The binder covered a mostly helical surface of NADH dehydrogenase subunit E from Yoonia maricola, where aliphatic and aromatic side chains lay beside acidic and basic ones. All structures and outcomes were computed, with a prediction rather than an assay deciding each comparison.

Target sequence: MKKLALTAVLTFATVISAGHLSAQTALKDVAKVRDGIIFVGMAYEISERCDSINARLFRGLNYLQSLRSHARDLGYSEAEIDAYINDDAEKDRLEGIARRQLADLGVIRGDEATYCSVGRAQMDANTRVGWLLR

Starting antibody Fv, numbered sequentially along each chain: VH: EVQLVESGGGLVQPGGSLRLSCAASGFDVLFYEMHWVRQAPGKGLEWVAYISTFIGSTSYADSVKGRFTISADTSKNTAYLQMNSLRAEDTAVYYCARDMGFYFFRPGLDYWGQGTLVTVSS VL: DIQMTQSPSSLSASVGDRVTITCRASQSISDKLAWYQQKPGKAPKLLIYSASRLQSGVPSRFSGSGSGTDFTLTISSLQPEDFATYYCQQNAYTPRTFGQGTKVEIK

Computed backbone of the complex, before any changes:
Amino acid sequence: MKKLALTAVLTFATVISAGHLSAQTALKDVAKVRDGIIFVGMAYEISERCDSINARLFRGLNYLQSLRSHARDLGYSEAEIDAYINDDAEKDRLEGIARRQLADLGVIRGDEATYCSVGRAQMDANTRVGWLLR
Amino acid sequence: EVQLVESGGGLVQPGGSLRLSCAASGFDVLFYEMHWVRQAPGKGLEWVAYISTFIGSTSYADSVKGRFTISADTSKNTAYLQMNSLRAEDTAVYYCARDMGFYFFRPGLDYWGQGTLVTVSS
Amino acid sequence: DIQMTQSPSSLSASVGDRVTITCRASQSISDKLAWYQQKPGKAPKLLIYSASRLQSGVPSRFSGSGSGTDFTLTISSLQPEDFATYYCQQNAYTPRTFGQGTKVEIK
Repeated sequence: MKKLALTAVLTFATVISAGHLSAQTALKDVAKVRDGIIFVGMAYEISERCDSINARLFRGLNYLQSLRSHARDLGYSEAEIDAYINDDAEKDRLEGIARRQLADLGVIRGDEATYCSVGRAQMDANTRVGWLLR
Repeated sequence: EVQLVESGGGLVQPGGSLRLSCAASGFDVLFYEMHWVRQAPGKGLEWVAYISTFIGSTSYADSVKGRFTISADTSKNTAYLQMNSLRAEDTAVYYCARDMGFYFFRPGLDYWGQGTLVTVSS
Repeated sequence: DIQMTQSPSSLSASVGDRVTITCRASQSISDKLAWYQQKPGKAPKLLIYSASRLQSGVPSRFSGSGSGTDFTLTISSLQPEDFATYYCQQNAYTPRTFGQGTKVEIK
């Protein structure tokens, strides 16, 4: 494997960690907002694919509201936040990331038992995803 | 048991107005997308609008933008469609429906009302 | 706007037949496709969501497949209660467009 591939990975990680360096940083690059939405999506997918696990809908909606408030506290206008929330292409991108992270945790698409196992593990570990389930 | 009941349809002249209601039970409209879908006599389904009260989002088909307004009253658990400047081509059965969509998950309209007929005619 | 084109517009079939209805999107919609059944004078009923997921209470003779632009609804053994009009709907983008419908009639 070439050194260039490793350098590119490190450069990408640095860009992510500094994603809010300017007043023009896109809302999609605000880590707390982006990652929080992904966690909600992961919990929702688990609840849809595993009959024995349910999403905590009230917690999920309150958590999304807290992410909206965080964006507001960072100085994004209501119009910028609304445009981000309603961006269908961004929704598709975040859904893809959520599904990838579930696969990394051991989910196999079409296999309900893997969703249930991952969901139980997240609840047992009291992760943000697990906190959204019951 | 989830139930949706539309009301407010009727006969109206072109340029007139109507307000449709969709009374929901068995779930809280605050947490779900509420949709209106219409079907002209002998024709297919046409999506009209949705509201997500929690997200603060509305959207409309181009054919009704500026004339129709979707809203919800969470204290009455009811969605509404205010229809202004009605035209003959707005004649249809209007269904309300719920999407179990949660943010970026949009599975589809899992519960429908029975529909209310709107006839726009001189 | 995304156009949804169903084929065929109508078909005639006998009880026990395998029926296949297709739906094509004008651009990729990933798996964001739903199938509905509608009988005369009734509201539509959700059959399939997310392209291939069977809605609760829907008989297992109904199945869906596809991703991207090409989608299929299959009825493995047509029953008398399955004579209806079928609609696809894309849920990826606003407006949430429907196909024009496929009427399944008794032969």

The best design so far served as the template for each set of edits.

## Design 1

Heavy-chain F102G + light-chain R53K + light-chain Y93V lowered predicted affinity. In the template, heavy-chain F102 lay against target V40, Y44 and L64, while light-chain R53 and Y93 met target R49 and D88, respectively. Glycine may have left a hydrophobic gap, but the variant could not be placed reliably and no edit was isolated.

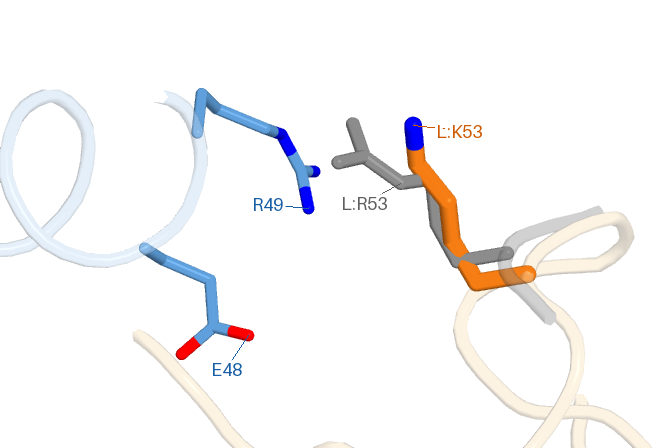
Light-chain R53K is shown near target E48 and R49, with the old side chain gray, the new one orange and target residues blue. Throughout, dashed lines are the polar contacts of just the one model drawn; the discussion ignores those that don't recur across predictions.

## Design 2

Heavy-chain Y50F + light-chain D31V was computed to be unfavorable. Heavy-chain Y50 had only grazed target N86, whereas light-chain D31 had formed a salt bridge with target R99. Losing that charge pair was a plausible cause, although no dependable pose was available to check it.

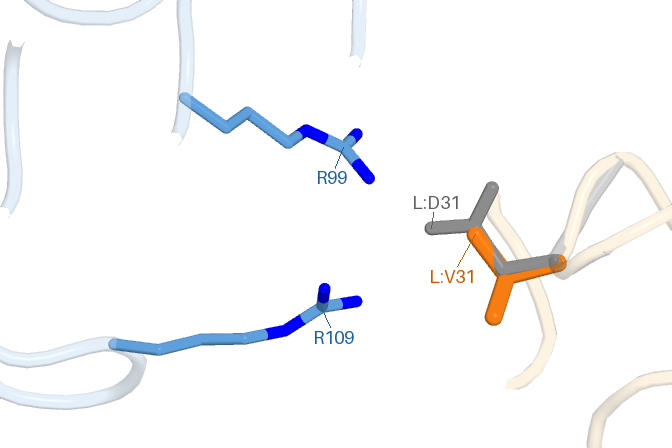
Light-chain D31V is overlaid on the template's pose beside target R99 and R109.

## Design 3

Predicted affinity fell with heavy-chain Y103V + heavy-chain F104D + light-chain Y49K. The two CDR-H3 rings had covered target I37, G41, I85, K91, L94 and E95, while light-chain Y49 hardly reached target R49. The new binding mode was uncertain, but smaller side chains and an acid near target E95 could both have been costly. The starting design remained the template.

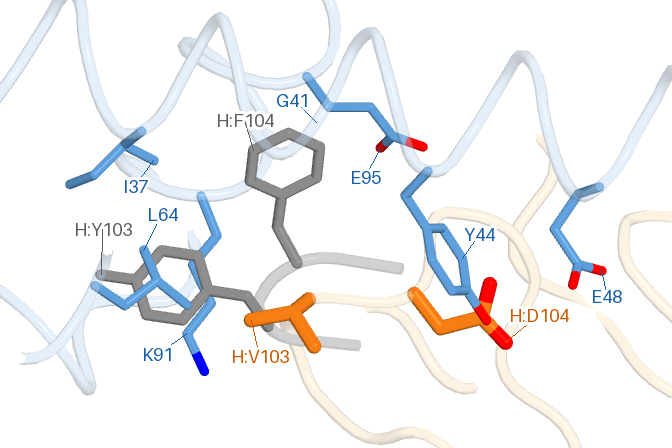
Heavy-chain Y103V + F104D is overlaid on the template's pose near target I37, G41, K91 and E95.

## Design 4

With heavy-chain L30R + Y50D, predicted affinity rose sharply, and both edits were carried forward. Heavy-chain R30 rested against target F58, where leucine had made no lasting contact; arginine's long, cationic side chain often suits an aromatic ring. Heavy-chain D50 made no stable contact, and heavy-chain S57 lost its hydrogen bond to target N86. These modest changes did not fully explain so large a gain.

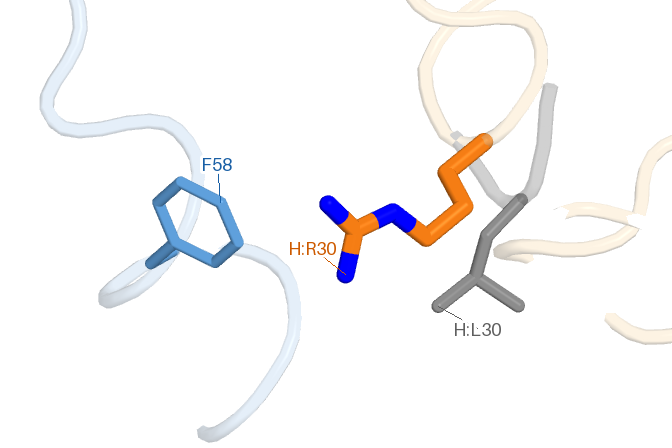
Heavy-chain L30R is shown with target F58.

## Design 5

Heavy-chain F102L + heavy-chain Y103F + light-chain R96Y was computed to be strongly unfavorable. Heavy-chain F102 had contacted target V40, G41, Y44 and L64, and heavy-chain Y103 had hydrogen-bonded to the backbone of target I85. Light-chain R96 had no regular partner. Removing a ring and a hydroxyl together may have unsettled CDR-H3, but without a trustworthy pose the cause remained open.

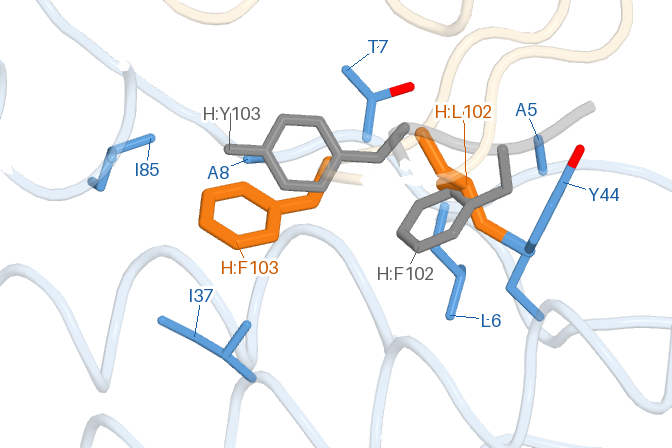
Heavy-chain F102L + Y103F is shown with target residues including I37, Y44 and I85.

## Design 6

Predicted affinity fell steeply with heavy-chain Y103R + heavy-chain R106K + light-chain Y93W. In the template, heavy-chain Y103 touched target I37, I85 and K91, heavy-chain R106 paired with target D88 and D92, and light-chain Y93 leaned on target D88. A charge in the tyrosine's largely nonpolar site may have been poorly tolerated, though the variant's placement was unresolved.

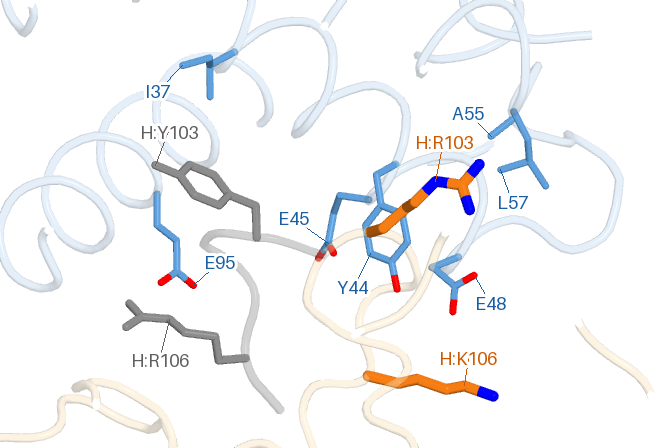
Heavy-chain Y103R + R106K is overlaid on the template's pose, with target I37, Y44, E45, E48 and E95.

## Design 7

Heavy-chain I55L + F105S reduced predicted affinity, leaving design 4 as the template. Heavy-chain L55 preserved the contacts with target R68 and I85. Heavy-chain F105, however, had spanned target G41, Y44, E45, E95 and R99, of which serine reached only Y44. The pose shifted and neighboring CDR-H3 residues lost packing, suggesting that the ring had helped seat the loop.

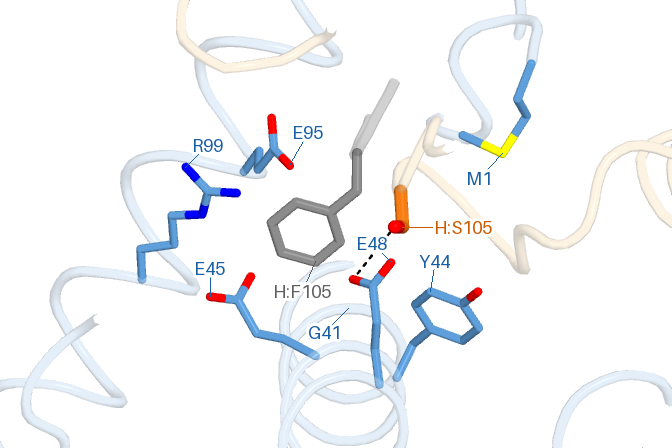
Heavy-chain F105S is shown with target G41, Y44, E45, E95 and R99.

## Design 8

Heavy-chain F54G + heavy-chain F102L + light-chain S52D was computed to be favorable and became the template. Heavy-chain F54 had only brushed target L61 and L64, whereas glycine made a backbone hydrogen bond to target Q65. Light-chain D52 formed a salt bridge with target R109, where serine had been unengaged.

CDR-H3 also rearranged. Heavy-chain L102 kept target Y44 but exchanged its other partners for L57, and heavy-chain Y103 left target I37 and I85 for V40, G60 and the L57 backbone. Heavy-chain M100 lost its hydrogen bond to target Y44. No single edit could be credited, but F102L, also present in design 5, was evidently acceptable in this combination.

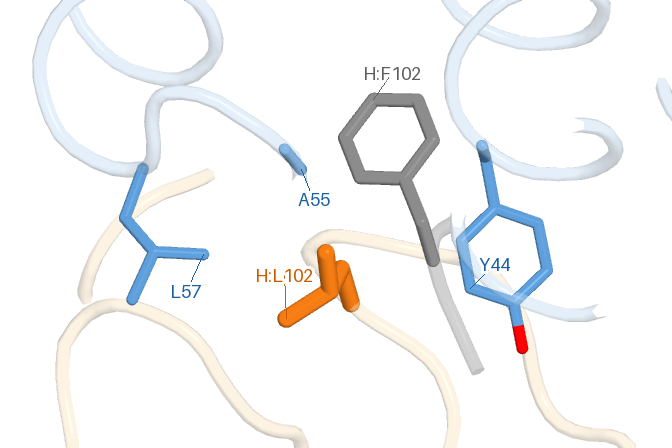
Heavy-chain F102L is shown near target Y44, A55 and L57, with the old binder overlaid on the new pose.

## Design 9

Heavy-chain P107R raised predicted affinity and was retained. Proline had scarcely met target Y44. Arginine packed against target Y44 and E48 and formed salt bridges with E45, E48 and E95. Matching this acidic cluster probably outweighed repulsion from nearby target R99. Heavy-chain Y103 also gained a hydrogen bond to the target L61 backbone.

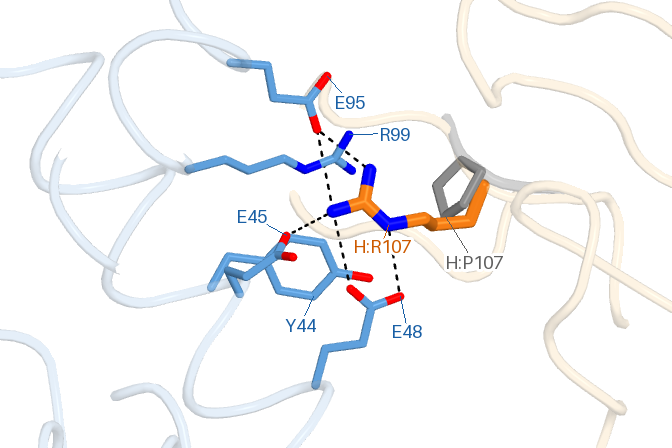
Heavy-chain P107R is shown with target Y44, E45, E48, E95 and R99.

## Design 10

Light-chain T94Q left predicted affinity about level and was not adopted. Glutamine kept the backbone hydrogen bond to target D88 but lost threonine's side-chain bond, which therefore appeared to contribute little.

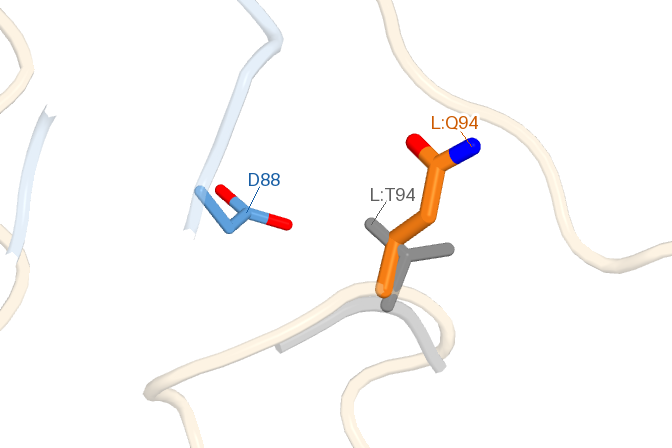
Light-chain T94Q is shown with target D88.

## Design 11

Heavy-chain Y103F + heavy-chain R107L + light-chain R53S was computed to be roughly neutral, so the template stood. Heavy-chain F103 still lay against target G60, L61 and L64 without tyrosine's hydrogen bonds, and heavy-chain L107 touched target E48 without the salt bridges. Light-chain S53 removed a positive charge near target R49 and R109 and hydrogen-bonded to R49. That relief, with new light-chain hydrogen bonds to target E48 and R109, may have offset the losses.

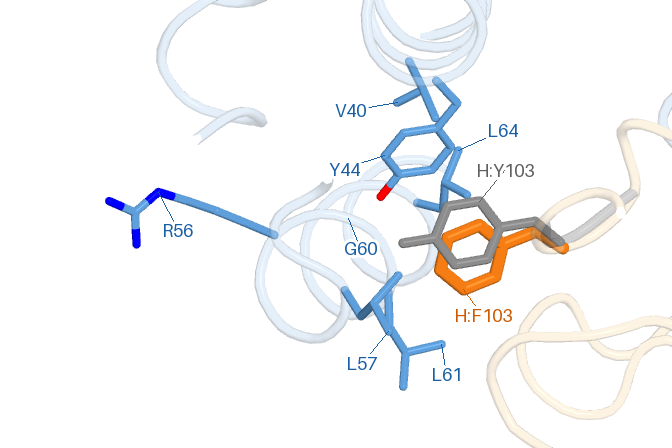
Heavy-chain Y103F is shown with target V40, Y44, L57, G60, L61 and L64.

## Design 12

Predicted affinity fell with heavy-chain F31W + light-chain D52N. Tryptophan covered target L57, F58 and L61 as phenylalanine had, but heavy-chain R30 lost contact with target F58. The neutral asparagine gave up the salt bridge to target R109. Either loss could have explained the decline.

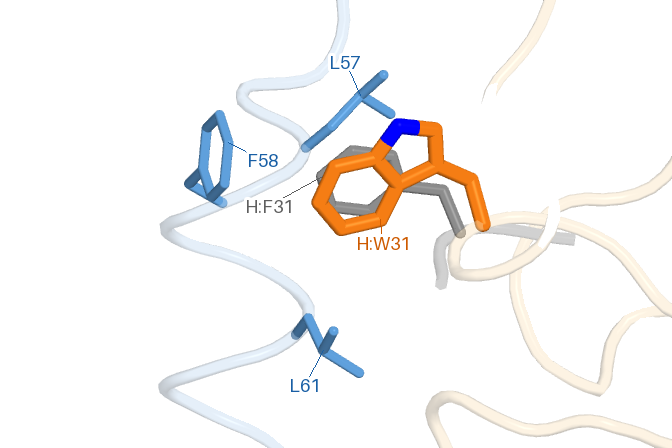
Heavy-chain F31W is shown with target L57, F58 and L61.

## Design 13

Heavy-chain I55V + heavy-chain S59L + light-chain T94I made little difference to predicted affinity and was not kept. Heavy-chain V55 held target R68 and I85 but lost L64, while heavy-chain L59 met target N86 more fully than serine had. Light-chain I94 retained only the backbone bond to target D88, again suggesting that the threonine hydroxyl was dispensable.

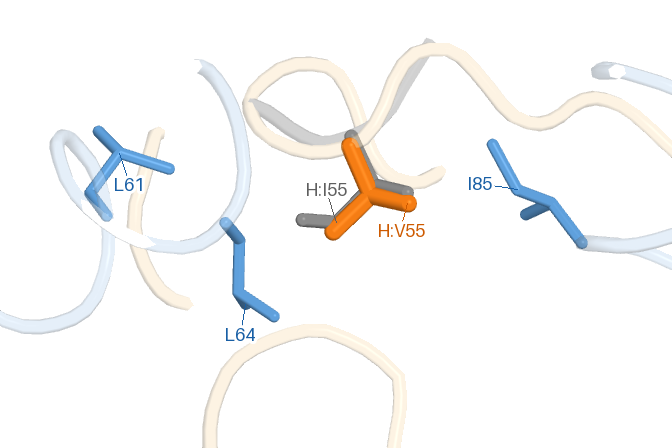
Heavy-chain I55V is shown with target L61, L64 and I85.

## Design 14

Heavy-chain R30K was computed to be about neutral, and the template was unchanged. Lysine kept target L61 but not F58, and heavy-chain I55 and F105 lost contacts with target R68 and E95, respectively. Either long, basic side chain seemed adequate here.

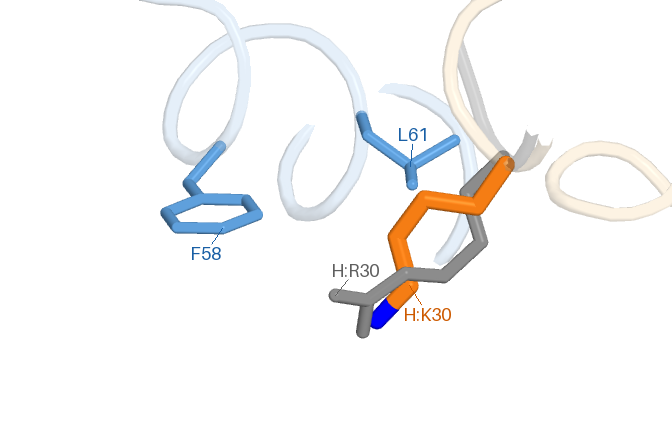
Heavy-chain R30K is shown with target F58 and L61.

## Overall result

Design 9 was the best, with predicted affinity far above the start. It carried heavy-chain L30R + Y50D + F54G + F102L + P107R and light-chain S52D.

Final sequence: VH: EVQLVESGGGLVQPGGSLRLSCAASGFDVRFYEMHWVRQAPGKGLEWVADISTGIGSTSYADSVKGRFTISADTSKNTAYLQMNSLRAEDTAVYYCARDMGLYFFRRGLDYWGQGTLVTVSS VL: DIQMTQSPSSLSASVGDRVTITCRASQSISDKLAWYQQKPGKAPKLLIYSADRLQSGVPSRFSGSGSGTDFTLTISSLQPEDFATYYCQQNAYTPRTFGQGTKVEIK

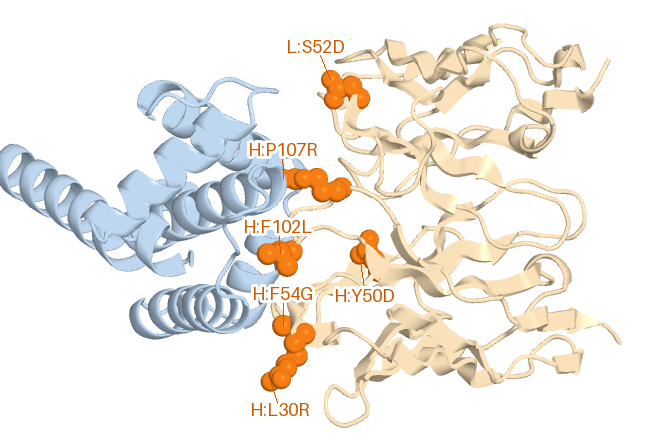
The final complex is shown with the target pale blue, the binder pale orange and side chains that differ from the start as orange spheres.

The predictions favored a hydrophobic CDR-H3 against target I37, V40, Y44 and L57 to L64, with leucine or phenylalanine at heavy-chain 102, depending on context, and aromatic rings at 103 to 105. Heavy-chain F31 and a long basic residue at 30 covered the patch around target F58 and L61.

Around this core they favored complementary charges: heavy-chain R106 at target D88, heavy-chain R107 at target E45, E48 and E95, and light-chain aspartates at 31 and 52 facing target R99 and R109. Heavy-chain R107 was replaceable alongside other edits, and heavy-chain 55 and light-chain 94, which bonded through their backbones, tolerated some variation. The changes to avoid, all judged from combined edits, were very small or charged residues at heavy-chain 102 to 105 and removal of the two light-chain acids.